User: The target is peptidyl-prolyl cis-trans isomerase C: MFGWNKKKKTASARHILVSDREQCEALKAVIEAGADFAEVAKQHSTCPSGKNGGDLGSFRERQMVKEFNDVVFSAELHKVHGPVKTQFGYHLIEITERSTDK

The starting nanobody, numbered sequentially along its chain, is: QVQLVESGGGSVQAGGSLRLSCAASGKISSDAILGWFRQAPGKEREGVAALNLGYDRTYYADSVKGRFTVSLDNAKNTVYLQMNSLKPEDTALYYCAAIMRPYDGGRPRGTKVYWGQGTQVTVSA

The predicted pose of the binder on its target:
Amino acid sequence: MFGWNKKKKTASARHILVSDREQCEALKAVIEAGADFAEVAKQHSTCPSGKNGGDLGSFRERQMVKEFNDVVFSAELHKVHGPVKTQFGYHLIEITERSTDK
Amino acid sequence: QVQLVESGGGSVQAGGSLRLSCAASGKISSDAILGWFRQAPGKEREGVAALNLGYDRTYYADSVKGRFTVSLDNAKNTVYLQMNSLKPEDTALYYCAAIMRPYDGGRPRGTKVYWGQGTQVTVSA
């Protein structure tokens, strides 16, 4: 009942990484028009996770770079967020689970 | 290196039909996503319909499902958008785009988007 598990917040997410904001926005628009996120990730993500549909598995808070982390631990689950700018490029992110939202 | 040219836009009364064409010059990769997008004045560009060649799947925004059909003529290297039962809210500048990894003889450098210049569709009440 008290603030338990506050030191070990975790989340699961998938993402698509591209090098350009316009590319990122075009992919987001196609996904919002019904394209499958995992198929788009396999075809177009520059991150190795793209081979598995962009799946990053589970990770702890602050394990990812700040901009990514801030979205994952604050934004709405099961919705595509982005473009999110990081040092790696532009991300589309979908949060699939978060320990504080069970 | 791909260039896209849209055509087929125009003015039509509500309930009417138009067919947009998007002719591609250059190679479209076999796993490209070919999409139609639109932008109305004062609004953000939105996805309308798409054909994912790699998975042979088509997708439509909810606002156009059952009214619009995307298709590809490989022989003409041309993507079409058949728009039926047009409404005033379909009024917009329509763009086609190819989302793919460039084929220039080198290793892919990641996804690139090639846009057409747009074709205007105006639907009057």

Model: Every structure and effect here is a computed prediction, and none has been confirmed by experiment.

User: What does P108F do in the nanobody's CDR3?

Model: Predicted binding is unchanged. Neither proline nor phenylalanine makes lasting contact with the target, so the aromatic ring seems to have nothing to add. The starting design stays.

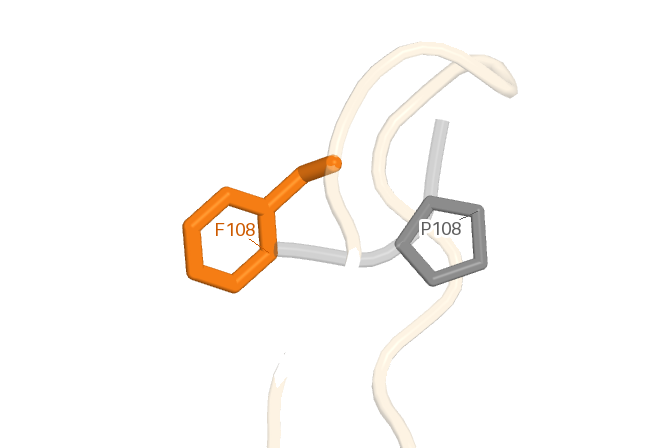
P108F, with no target residue close enough to draw; close-ups show old side chains in gray, new ones in orange and target residues in blue. The close-ups each come from a single predicted structure, whose polar contacts are dashed; the text follows the consensus of the predictions, so the two can differ.

User: What about A50P/V113E?

Model: Predicted binding is greatly reduced, and no reliable complex emerges. Ala50 in CDR2 only grazed target Val30, while Val113 in CDR3 rested against target Gln23 and Ala26. Proline could distort the backbone, and glutamate puts a charge into a packing contact, so either may be responsible.

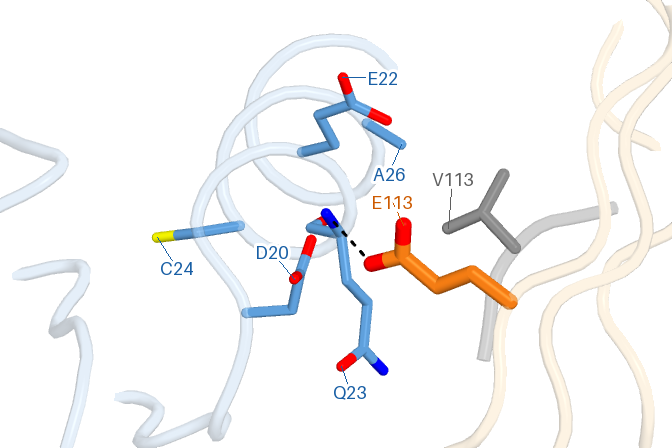
V113E near target Glu22, Gln23 and Ala26.

User: How does N52T fare in CDR2?

Model: It reduces predicted binding and leaves the binding mode uncertain. Asn52 hydrogen-bonds to target Gln43. Threonine is also polar, but its shorter, branched side chain may not reach that partner.

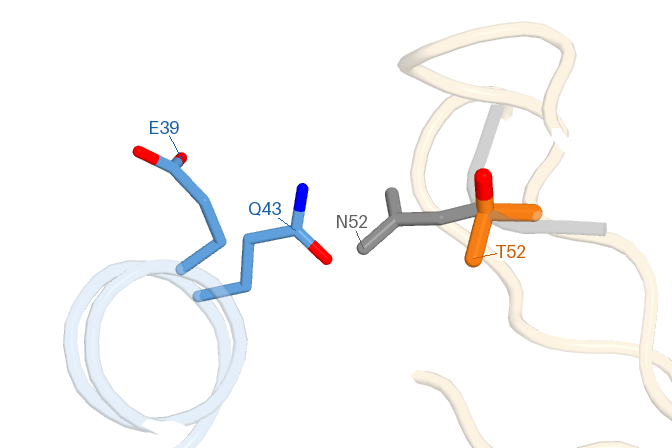
N52T beside target Glu39 and Gln43.

User: And V113Q?

Model: Predicted binding is sharply reduced, with no dependable placement on the target. Glutamine is neutral, so trouble here does not require a charge. The surface formed by target Gln23 and Ala26 probably prefers valine's compact, nonpolar shape.

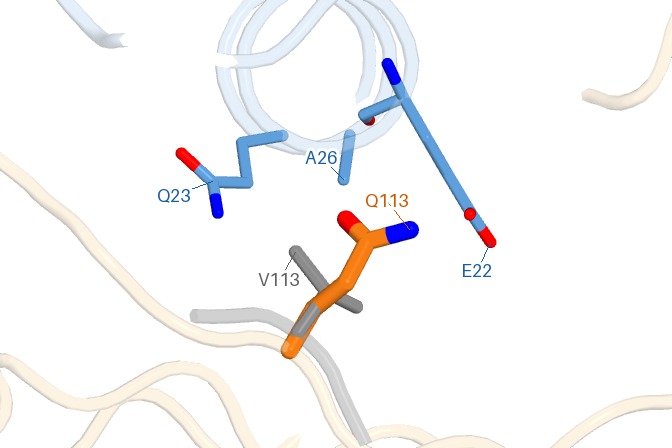
V113Q overlaid on the earlier complex, near target Glu22, Gln23 and Ala26.

User: What happens with N52H/Y59M in CDR2?

Model: Predicted binding is much reduced, and the complex is poorly defined. Besides replacing Asn52, the partner of target Gln43, this removes Tyr59, which lay against target Gly34 and Ala35 and hydrogen-bonded to Glu39. Methionine has neither the ring nor the hydroxyl, but this round cannot separate the two mutations.

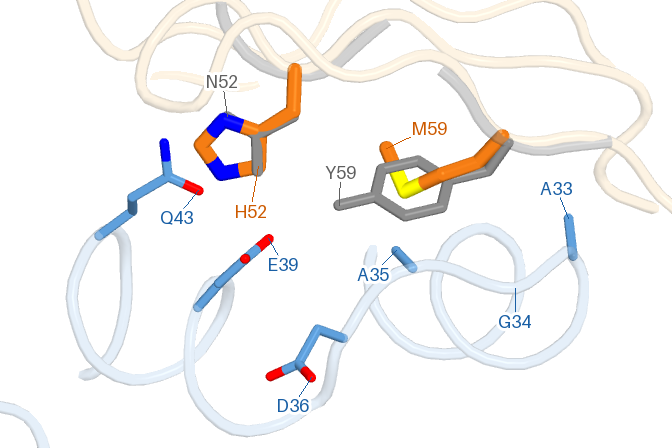
N52H/Y59M overlaid on the earlier complex, near target Gly34, Ala35, Glu39 and Gln43.

User: And I33H/V113N?

Model: This pair greatly reduces predicted binding and yields no trustworthy pose. Ile33 in CDR1 covered target Val30, and Val113 met target Gln23 and Ala26. Both become more polar, which plausibly spoils the packing, though their separate shares are unknown.

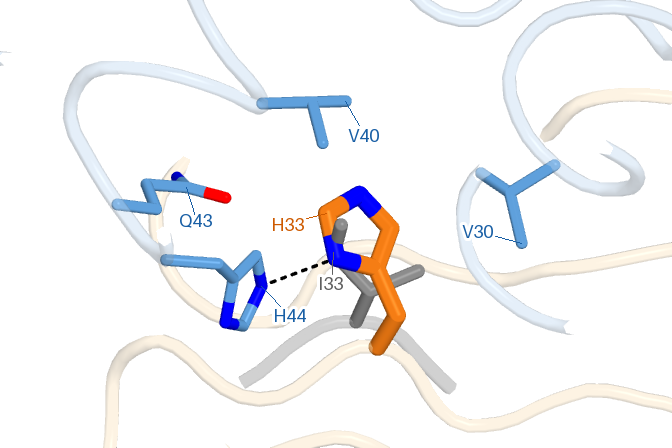
I33H among target Val30, Val40, Gln43 and His44.

User: What does Y55L/R101K do?

Model: It leaves predicted binding unchanged. In CDR2, Leu55 takes over tyrosine's packing against target Glu39 and Gln43. In CDR3, Lys101 loses arginine's hydrogen bond to the target's Gln43 backbone. The nanobody's Asp31 and Tyr59 also lose hydrogen bonds, while Tyr59 gains contact with target Val30, perhaps compensating. Neither mutation is kept.

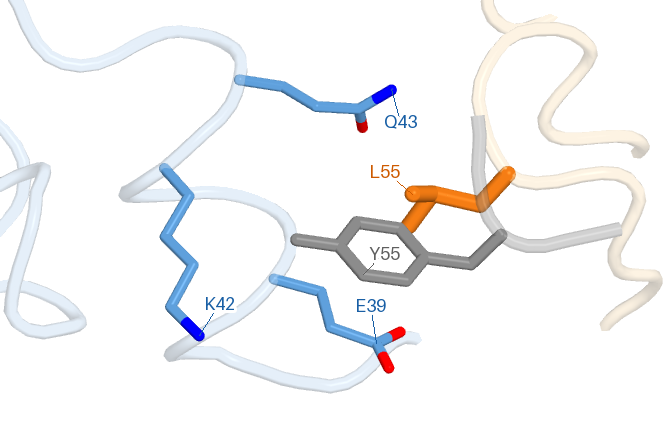
Y55L beside target Glu39, Lys42 and Gln43.

User: How about I33V?

Model: Predicted binding is reduced, and the nanobody's placement becomes uncertain. Valine is nonpolar but one carbon smaller than isoleucine, so it may cover target Val30 less fully.

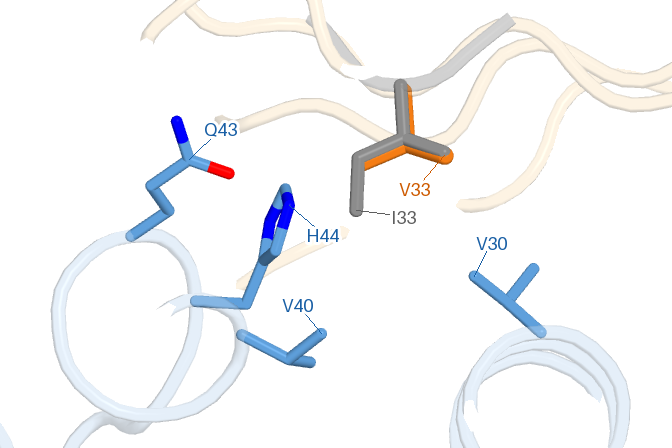
I33V among target Val30, Val40, Gln43 and His44.

User: What about I99Y in CDR3?

Model: Predicted binding is about unchanged, although the nanobody sits differently. Ile99 packed against target Ala26 and Leu27, whereas Tyr99 leans on target Val30 and His44 and hydrogen-bonds to that histidine. One set of contacts seems to substitute for another, and isoleucine stays.

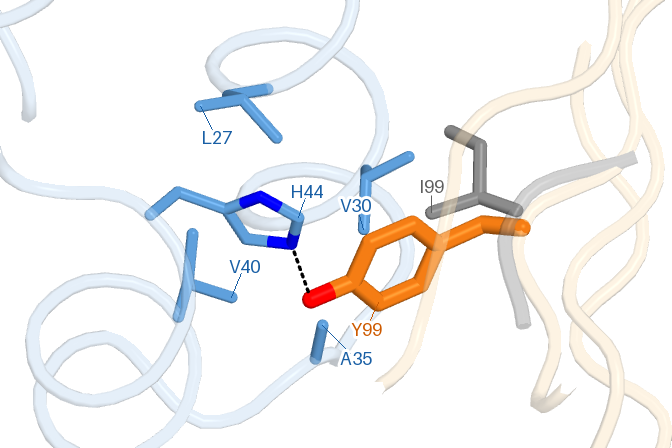
I99Y near target Leu27, Val30 and His44, with the old binder overlaid on the new pose.

User: And G110Y, in the same loop?

Model: Again, predicted binding is unchanged. Gly110 had no stable contact, and tyrosine only brushes target Ser19. The nanobody's Arg101 adds a hydrogen bond to the target's Ser45 backbone, without evident benefit. The starting design remains the best design so far.

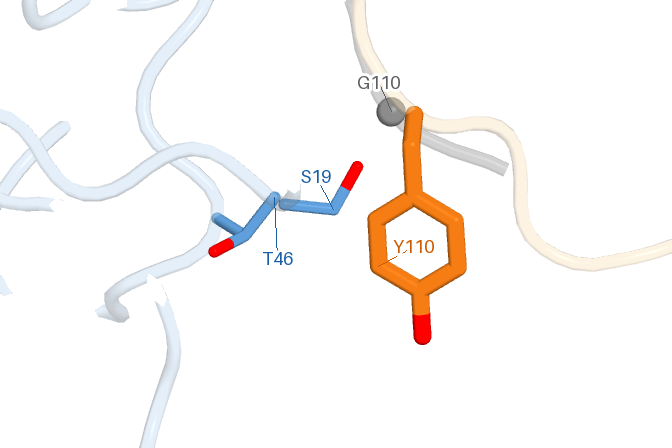
G110Y near target Ser19 and Thr46.

User: What comes of M100E in CDR3?

Model: Predicted binding is improved, making this the best design so far. Methionine and glutamate both merely graze target His44, so their own contacts do not explain it. The neighbouring Arg101 now packs against target Gln43 and hydrogen-bonds to the backbone of target Lys42, suggesting that Glu100 helps position the loop.

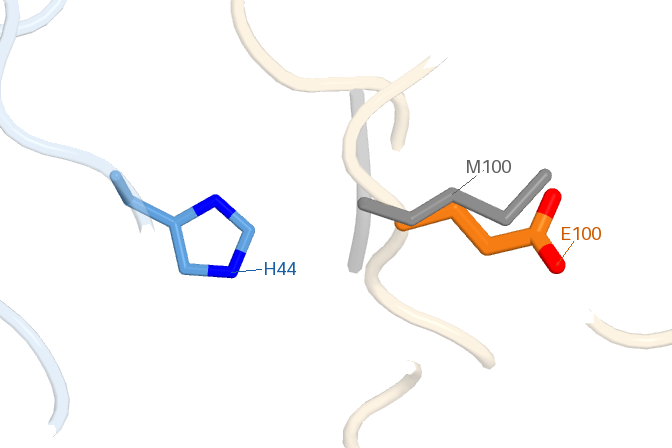
M100E beside target His44.

User: With Glu100 in place, what does A50I/R57M do in CDR2?

Model: Predicted binding is greatly improved, and both mutations join the best design so far. Where alanine hardly reached target Val30, Ile50 packs against both Val30 and Ala33, plausibly filling a nonpolar gap. Met57 gives up arginine's salt bridge to target Glu39 and makes only faint contact there.

Elsewhere, the nanobody's Asn52 gains a hydrogen bond to target Glu39, and its Ile33 reaches target Gln43. Hydrogen bonds from Tyr60 and Arg101 to the target backbone at Ala33 and Lys42 disappear. This round alone cannot divide the credit.

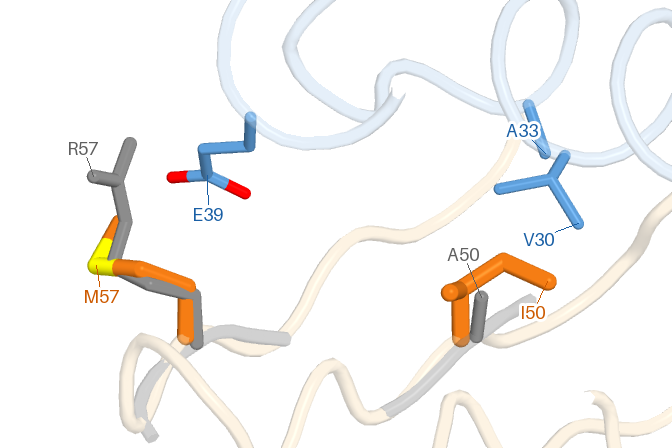
A50I/R57M near target Val30, Ala33 and Glu39.

User: What if that design receives I50A/P108F?

Model: Predicted binding is greatly reduced. Ala50 again only skims target Val30, and Phe108 just brushes target Thr46. The nanobody regains its Tyr60 backbone bond, but loses the contacts of Asp31 and Ile33 with target Gln43 and of Asn52 with target Glu39. Since P108F was neutral earlier and Met57 remains, losing Ile50 is the likely cause.

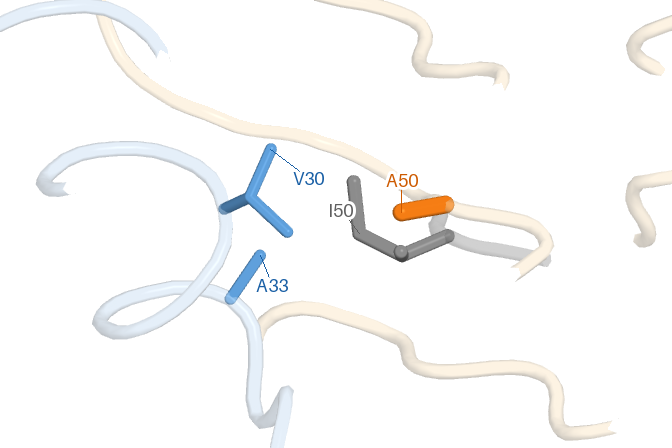
I50A beside target Val30 and Ala33.

User: How does I33L fare?

Model: It reduces predicted binding. Leucine still meets target Val30 but loses isoleucine's contact with target Gln43. The nanobody's Asp31 and Asn52 each lose a hydrogen bond and Ile50 slips off target Ala33, although Tyr55 gains a bond to target Glu39. With the valine result, this suggests that both size and branching matter here.

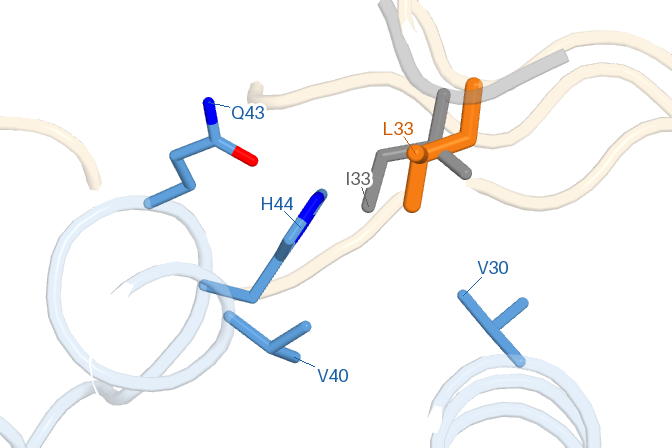
I33L among target Val30, Val40, Gln43 and His44.

User: And P108F alone on the best design so far?

Model: Predicted binding is unchanged, so proline stays. Neither residue holds a contact, and the nanobody's Arg101 loses its bond to the target's Gln43 backbone at no clear cost. This strengthens the case that I50A caused the drop when the two were paired.

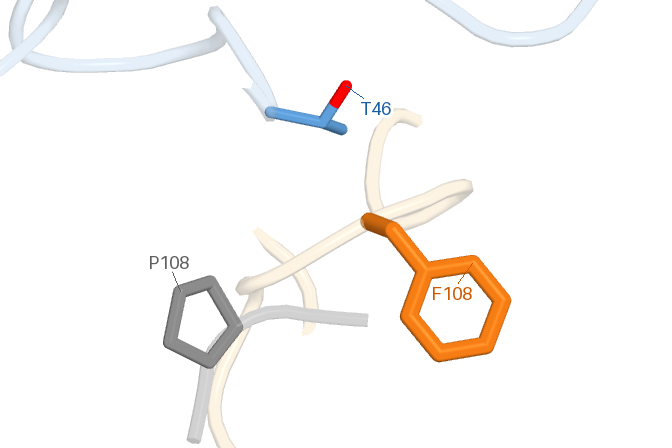
P108F near target Thr46, with the old binder overlaid on the new pose.

User: What does D31K/R101E do?

Model: Predicted binding is strongly reduced. Asp31 in CDR1 and Arg101 both hydrogen-bonded to target Gln43 through backbone atoms on one side, and Arg101 also packed against target His44. Their replacements make only glancing contact, and the nanobody's Ile33 loses target Gln43 too. Both bonds were expendable with Y55L/R101K, so the charge reversals may matter more, though neither is tested alone.

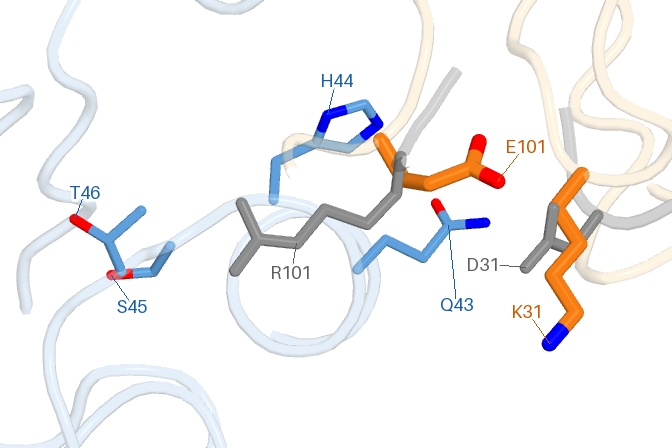
D31K/R101E near target Gln43, His44, Ser45 and Thr46.

User: What about T111S in CDR3?

Model: Predicted binding is reduced. Thr111 packed against and hydrogen-bonded to target Gln23 and His44, using its backbone for the Gln23 bond. Serine keeps a hydroxyl but holds none of these contacts, and the nanobody's Ile33 and Ile50 lose some packing. Threonine's methyl group probably helps seat the residue.

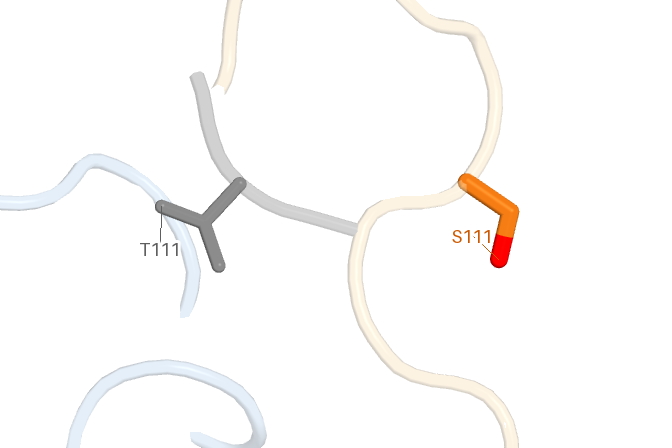
T111S with the old binder overlaid on the new pose and no target residue close enough to draw.

User: And I99R?

Model: It reduces predicted binding severely, leaving no credible pose. Ile99 rested on target Ala26 and Leu27. Bulky tyrosine was tolerated earlier in a different pose, so the likelier problem is arginine's charge against a nonpolar patch.

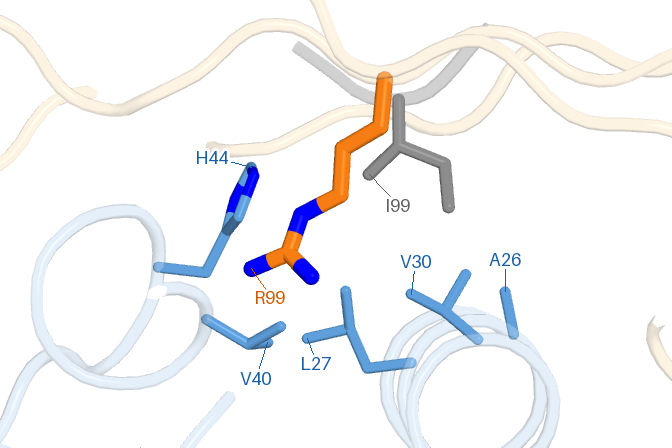
I99R overlaid on the earlier complex, near target Ala26, Leu27 and Val30.

User: What happens with R101Y/G110K?

Model: Predicted binding is greatly reduced, and the complex cannot be modelled reliably. The pair replaces Arg101, which engaged target Gln43 and His44, and puts a long, charged side chain where glycine made no lasting contact. Either could disturb CDR3, so the cause is unresolved.

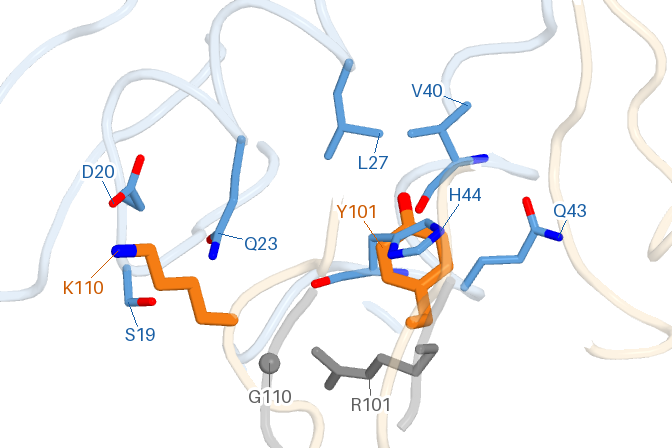
R101Y/G110K overlaid on the earlier complex, near target Gln23, Gln43 and His44.

User: Which design comes out best overall?

Model: The one carrying A50I/R57M/M100E, with a confidently modelled interface and predicted binding greatly improved over the start: QVQLVESGGGSVQAGGSLRLSCAASGKISSDAILGWFRQAPGKEREGVAILNLGYDMTYYADSVKGRFTVSLDNAKNTVYLQMNSLKPEDTALYYCAAIERPYDGGRPRGTKVYWGQGTQVTVSA

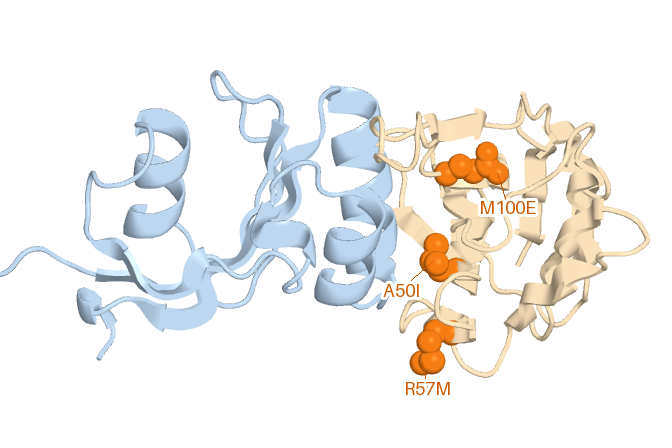
The final complex, with the target in pale blue, the nanobody in pale orange and side chains that differ from the start as orange spheres.

User: What does this target want from a binder?

Model: The predictions favor close nonpolar packing on the target's helical patch of Ala26, Leu27, Ala29, Val30 and Ala33. The nanobody supplies it through Ile33, Ile50, Ile99 and Val113, along with the untested framework residue Phe37. Isoleucine does best among the residues tried at 33 and 50.

Around that patch, they favor well-fitted polar groups: the nanobody's Asn52 for target Glu39 and Gln43, its Tyr59 for target Glu39, and its Thr111 for target Gln23 and His44. Glu100 seems to help indirectly, and position 101 may prefer a positive charge. Position 55 appears to accept leucine, and the salt bridge from 57 is dispensable alongside Ile50.

They argue against charge at 99, polar residues at 113, smaller or reshaped side chains at 33, 50, 52 and 111, and reversing the charges at 31 and 101 together. Aromatic rings at 108 or 110 bring no predicted gain.